The target is a DUF3293 domain-containing protein from bacteria of the family Acetobacteraceae. Its binding site centers on a helix that mixes hydrophobic side chains with arginines, and extends onto neighboring strands and loops.

Target sequence: MAAIMPPTPAVARAYRLSTYHAPGLPVVRIGHRPSWRGVVPQGDVVLLSAYNPGGRRRPDGWNRRMMRRLASALAGLPHVLGEGRLGRWSEPLYAVRMPLARGIVLARRFRQNAVVVLHGNRPARLVYLA

Starting minibinder, 91 residues: MFEEMLRRFEREPFEKMPPGMREMVRAYRDLQAAVDRGETLESRAQDLAALVDALARLFPGRSEAEYEALLLAFLRAAFPEQYAEFRRDER

Predicted structure:
Amino acid sequence: MAAIMPPTPAVARAYRLSTYHAPGLPVVRIGHRPSWRGVVPQGDVVLLSAYNPGGRRRPDGWNRRMMRRLASALAGLPHVLGEGRLGRWSEPLYAVRMPLARGIVLARRFRQNAVVVLHGNRPARLVYLA
Amino acid sequence: MFEEMLRRFEREPFEKMPPGMREMVRAYRDLQAAVDRGETLESRAQDLAALVDALARLFPGRSEAEYEALLLAFLRAAFPEQYAEFRRDER
Repeated sequence: MAAIMPPTPAVARAYRLSTYHAPGLPVVRIGHRPSWRGVVPQGDVVLLSAYNPGGRRRPDGWNRRMMRRLASALAGLPHVLGEGRLGRWSEPLYAVRMPLARGIVLARRFRQNAVVVLHGNRPARLVYLA
Repeated sequence: MFEEMLRRFEREPFEKMPPGMREMVRAYRDLQAAVDRGETLESRAQDLAALVDALARLFPGRSEAEYEALLLAFLRAAFPEQYAEFRRDER
């Protein structure tokens, strides 16, 4: 587990309760093995958003613009649009076939606090960057 | 490319380093301490992110692919055994 120091126990619990969804992905939950239905992807799958940098709420138009910028940066990498969910809250994200190292670079560019990393049948990992 | 930089980290006073270099030294030392305790590079993603920030300051205006390459080149030079494990997990 990539156990980066979470900022508070409440934030850590929120990540553990969240689920992540995308076409072609099983439902993902931090600390649980993904239940792949077909071929298990080789290499990393990184879940990354450009929404609400630093965890600070932004207007929808601004967030959609940032997601378009992220999508442009993902050109040439296999990716699909999905979302993260917690209760009634949801947030768009991309599921991306890319190495974690590229995910860290991108997350820093878009000022994101964390990414989720899937690798084979290993439990899904939260990688906290802030 | 980073071999000479790493030799400087071990020999020169921290106070005499440029600011971007200081950030790299700090992250390098934190990573070394973690590796000495048996932790993986992946488990230290905050330090890896700090290295990316420092690299962006030292080598401005590069693409995401180029910063990925710089990060990996540094890790390969500084932590060759742990780098091999880190890359195997990304295959």

All structures and effects on binding described here are computed, and none is an experimental observation.

The binder's third and fourth helices meet the target helix from Leu100 to Arg109, while its tail reaches the target loops around Asp44 and Arg122. Each variant is made from, and compared with, the best design so far, called the reference.

The first variant carries A49W, in the binder's third helix, where alanine rests against the target's Arg108 and Leu129. The edit is predicted to weaken binding greatly. No reliable bound arrangement emerges, which suggests that the bulky indole ring cannot fit where a methyl group sat.

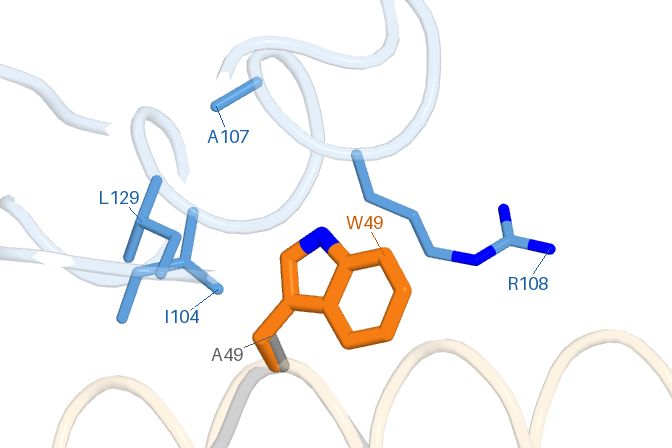
A49W, with the old side chain in gray, the new one in orange, and target residues Ile104, Ala107, Arg108 and Leu129 in blue. Throughout, dashed lines are the polar contacts of just the one model drawn; some don't hold up in repeat predictions, and the text doesn't count them.

E64D shortens a fourth-helix glutamate that touches the target's Val105, Leu106 and Arg109 and forms a salt bridge with that arginine. The calculation strongly favors this variant, which becomes the reference. Aspartate keeps the salt bridge and both hydrophobic contacts but no longer packs against Arg109. A shorter side chain may lose less freedom on pairing, though the contacts do not explain so large a gain.

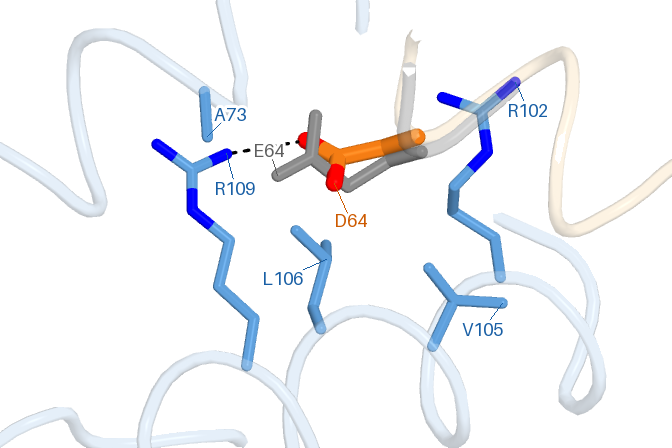
E64D beside the target's Val105, Leu106 and Arg109.

The next variant combines Q46M and A65D. In the third helix, Gln46 lies against the target's last two residues, Leu129 and Ala130; in the fourth, Ala65 grazes the target's Arg102. The pair ranks lower. Both new residues keep those contacts, but the binder's Asp64 loses its contact with target Val105. Neither edit can be blamed individually.

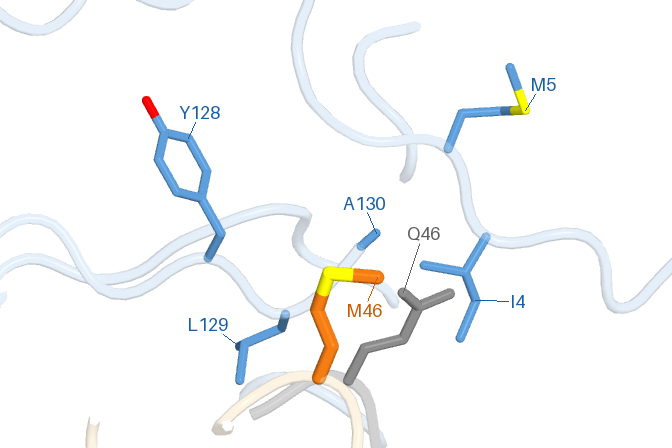
Q46M near the target's Tyr128, Leu129 and Ala130.

E90H alters a tail glutamate that has no steady contact in the reference and that, in the starting design, lies near the like charge of the target's Asp44. This edit is expected to help and is carried forward. Histidine hydrogen-bonds to Asp44 and packs against both it and target Leu100. The likely benefit is that a potentially repulsive acid gives way to a hydrogen-bonding partner.

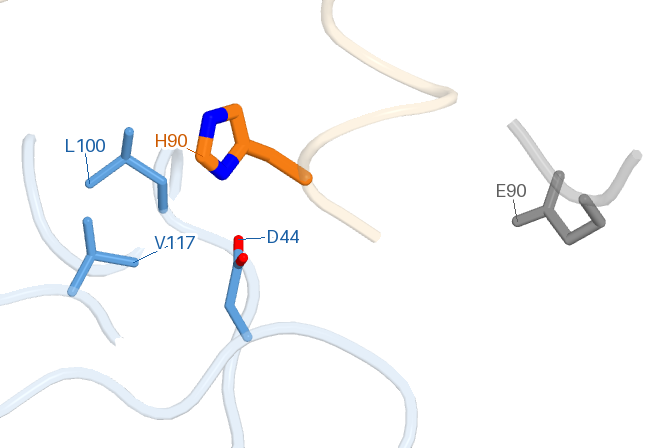
E90H with the target's Asp44, Leu100 and Val117, the old binder laid onto the new pose.

Q46E puts a negative charge on the side chain that meets the target's Leu129 and Ala130. The ranking hardly moves, and the reference stands. Glutamate retains Leu129 and loses Ala130, so the latter contact seems to contribute little.

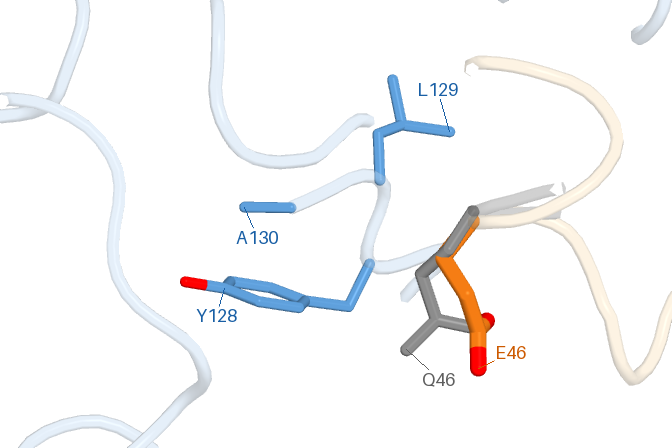
Q46E beside the target's Tyr128, Leu129 and Ala130.

D64E restores the longer acid where aspartate touches the target's Val105 and Leu106 and pairs with Arg109. The reversal is predicted to be harmless but brings no gain, so Asp64 stays. Glutamate keeps the salt bridge and again packs against Arg109. The large earlier difference between these acids does not reappear now that the binder has His90. The contacts do not say why, and aspartate's advantage may depend on the rest of the design.

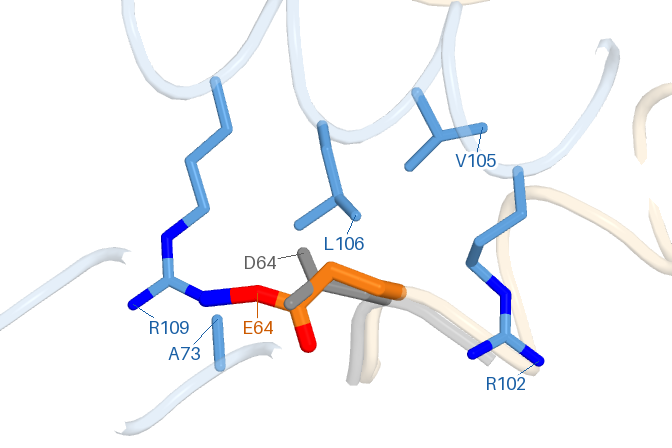
D64E with the target's Val105, Leu106 and Arg109.

D30R and A49G come together. Asp30, in the binder's second helix, has no steady contact with the target, and Ala49 now touches only the target's Leu129. The variant ranks higher, and both edits enter the reference. Arg30 also lacks a steady contact, while Gly49 just brushes the target's Ile104 and Arg108. Removing the methyl group may ease a close approach, consistent with the tryptophan result, but an indirect effect of Arg30 cannot be excluded.

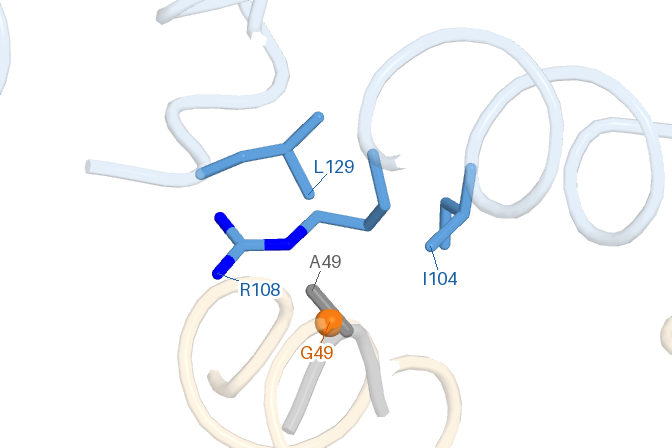
A49G among the target's Ile104, Arg108 and Leu129.

G49W and D64W replace that glycine, lightly in contact with the target's Ile104 and Arg108, and the aspartate that meets its Val105, Leu106 and Arg109. Together they are strongly disfavored by the calculation. The binder can no longer be placed with confidence. Crowding at position 49 could suffice, as it apparently did before, although the variant also gives up an acid that formed a salt bridge.

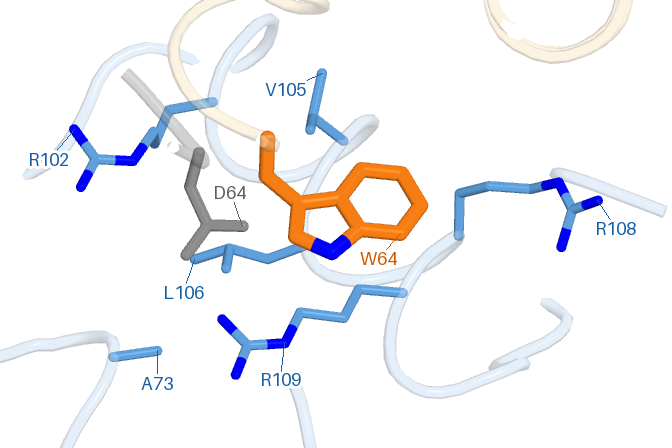
D64W, one edit of the pair, near the target's Val105, Leu106, Arg108 and Arg109.

A65G removes a fourth-helix methyl group at the fringe of the target's Arg102. The variant ranks about level with the reference and is not adopted. Glycine remains in marginal contact with the arginine, suggesting that the methyl group adds little to the interface.

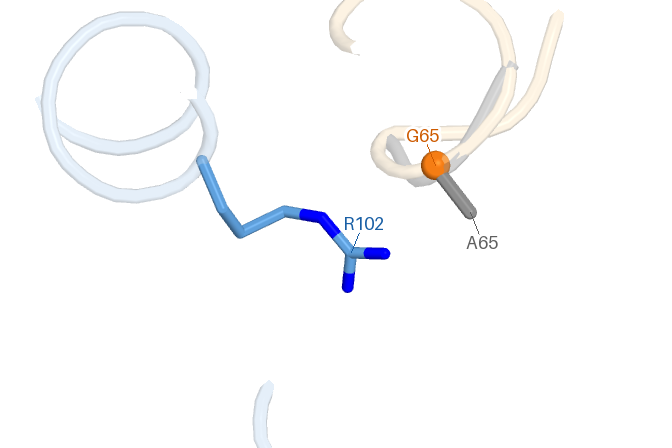
A65G next to the target's Arg102.

E42Q neutralizes a binder loop residue that packs and forms a salt bridge with the target's Arg125. It is paired with L71R, at a fourth-helix leucine that scarcely reaches the target's Ala101. The combination is expected to hurt badly, and it yields no trustworthy model of the complex. Losing the salt bridge may be responsible, as may putting a positive charge in place of a hydrophobic residue near an arginine-rich surface. This variant cannot separate the two.

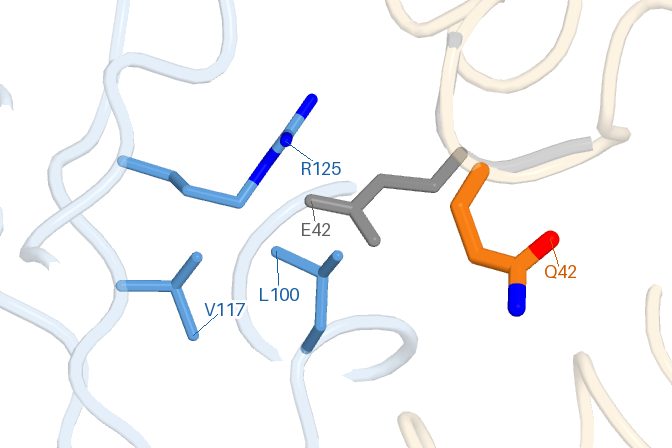
E42Q with the target's Leu100, Val117 and Arg125, the variant laid onto the earlier design's pose.

E68P changes a fourth-helix glutamate that lies against the target's Ala101 and Arg102 and pairs with the arginine's charge. The edit is predicted to be very harmful. Proline touches both residues and target Val105 as well, and the binder's Asp64 gains packing against Arg109, but the salt bridge to Arg102 is gone. Proline also lacks the amide hydrogen used in helical hydrogen bonds, so lost charge and a strained helix probably outweigh the added contacts.

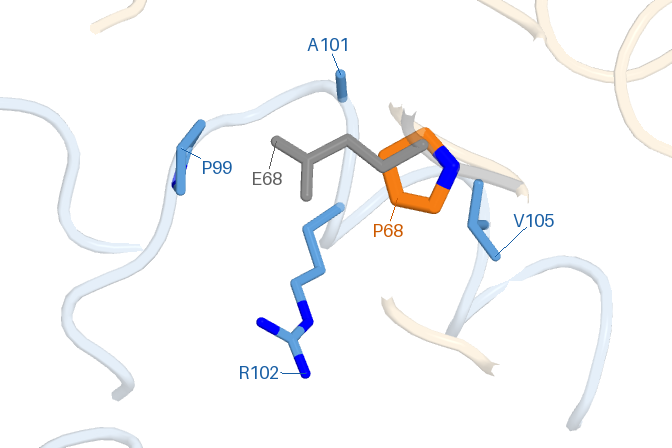
E68P beside the target's Pro99, Ala101, Arg102 and Val105.

Y67F takes the hydroxyl group off the neighboring tyrosine, which rests on the target's Val105. The calculation disfavors the change. Phenylalanine still meets Val105, so the contacts leave the loss unexplained; the hydroxyl may matter for solvation or for the binder's own structure.

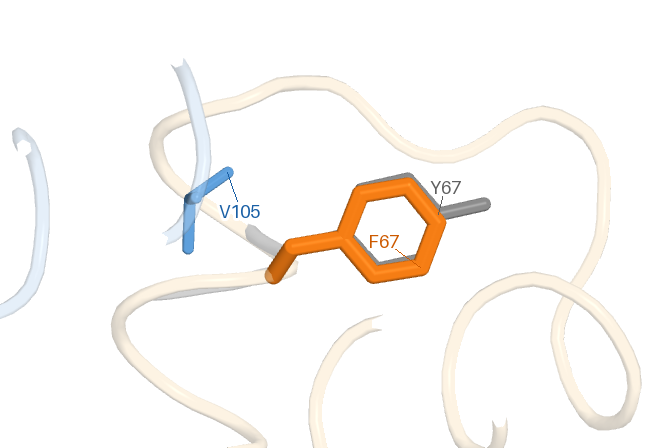
Y67F against the target's Val105.

D89V lies in the fifth helix, where aspartate forms a salt bridge with the target's Arg122 and backbone hydrogen bonds to its His119 and Arg122. Predicted binding is essentially unchanged, and Asp89 is retained. Valine keeps the bond to His119 and packs against Arg122, while the binder's Glu42 gains a backbone hydrogen bond to target Arg125. These new contacts may offset the lost polar ones.

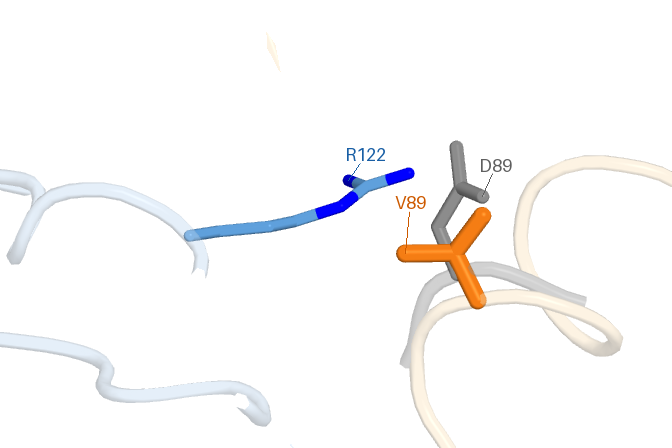
D89V next to the target's Arg122.

Q46E is now made in the current reference, where glutamine touches the target's Leu129 and Ala130 and also hydrogen-bonds to the Ala130 backbone. It is expected neither to help nor to hurt. Glutamate packs against both residues without the hydrogen bond, which therefore appears dispensable. The reference keeps glutamine.

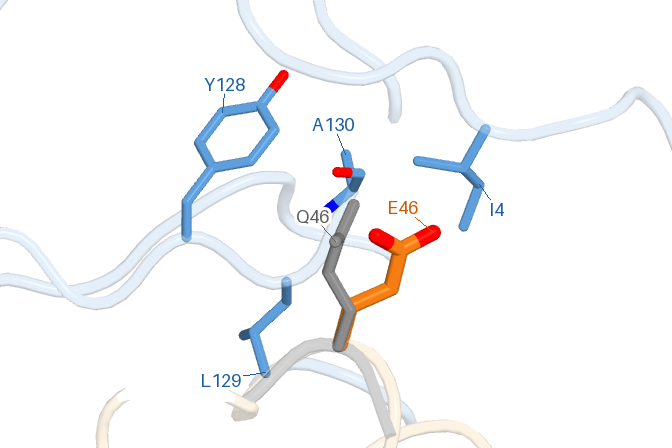
Q46E with the target's Ile4, Tyr128, Leu129 and Ala130.

D64W, this time alone, replaces the aspartate that contacts the target's Val105 and Leu106 and pairs with Arg109. The variant ranks far lower. Tryptophan spreads over the target's Ala73, Val105, Leu106 and Arg109 but cannot form the salt bridge. Contacts also shift elsewhere: the binder's Gln46 reaches target Met5, its Gly49 makes a backbone hydrogen bond to Arg108, and its Phe86 moves from Leu100 to Ala101. Extra packing seems a poor substitute for the charge pair that either acid provides, and the large ring may also displace the binder.

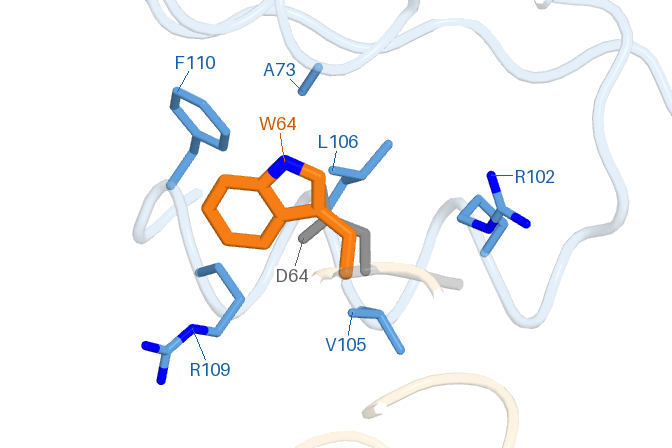
D64W among the target's Ala73, Val105, Leu106 and Arg109.

Q46L substitutes a branched hydrocarbon for the glutamine that lies on the target's Leu129 and Ala130 and hydrogen-bonds to the latter. The calculation shows no clear preference, leaving the reference unchanged. Leucine keeps both packing contacts, adds target Ile4 and makes a backbone-to-backbone hydrogen bond with target Tyr128. Contacts with these ends of the target chain appear to be largely interchangeable.

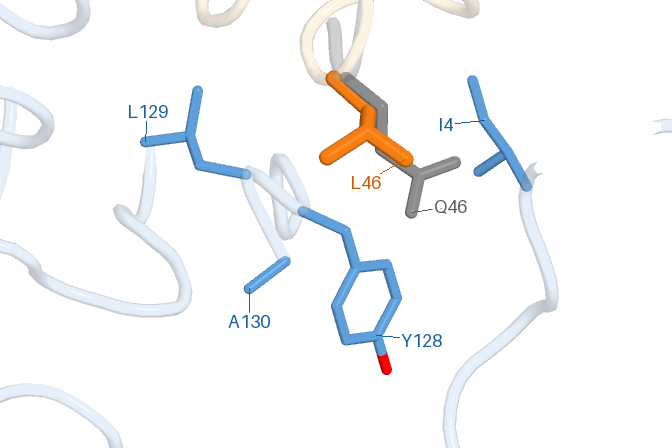
Q46L near the target's Ile4, Tyr128, Leu129 and Ala130.

Q46F puts an aromatic ring in place of the same glutamine, beside the target's Leu129 and Ala130. This edit is predicted to be harmless, without improving on the reference. Phenylalanine touches the target's Ile4 and Ala130 and gives up Leu129 and the hydrogen bond, again suggesting a permissive position.

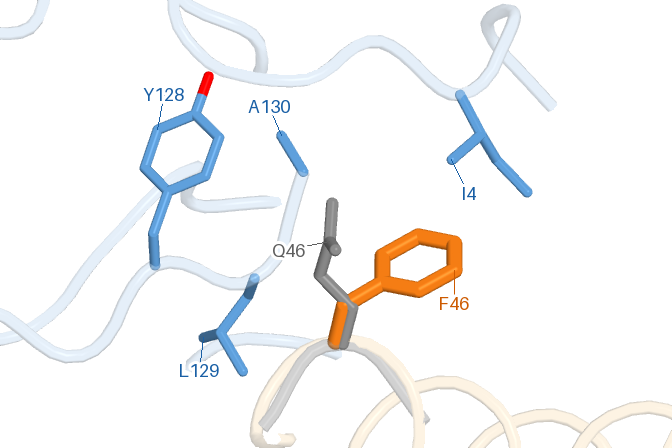
Q46F with the target's Ile4, Tyr128, Leu129 and Ala130.

The best design overall carries D30R, A49G, E64D and E90H, and it ranks far higher than the starting binder.

Final sequence: MFEEMLRRFEREPFEKMPPGMREMVRAYRRLQAAVDRGETLESRAQDLGALVDALARLFPGRSDAEYEALLLAFLRAAFPEQYAEFRRDHR

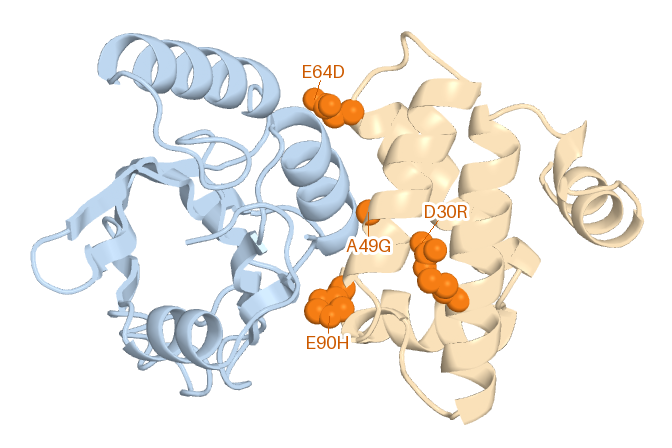
The final complex, with the target in pale blue, the binder in pale orange, and the side chains that differ from the start as orange spheres.

Against this target, the predictions favor a binder that covers the hydrophobic face of the central helix and meets the surrounding arginines with acids. The binder's Leu48 covers target Ile104, its Val52 and Tyr67 cover Val105, and its Leu72 and Phe86 cover Ala101 and Leu100. Of these, only position 67 is varied, and there tyrosine is preferred to phenylalanine. The binder's Glu42, Asp53, Asp64, Glu68 and Asp89 pair with the target's Arg125, Arg108, Arg109, Arg102 and Arg122, respectively. The case for an acid is best at position 64, where aspartate does at least as well as glutamate, and weakest at 89, which accepts valine.

The predictions also favor histidine over glutamate at binder position 90, facing the target's Asp44, and a very small residue at 49, although glycine's gain is seen only together with Arg30. Position 46 tolerates polar, acidic and hydrophobic side chains. The choices to avoid, by these calculations, are tryptophan at 49 or 64, proline at 68, and the combinations E42Q with L71R and Q46M with A65D.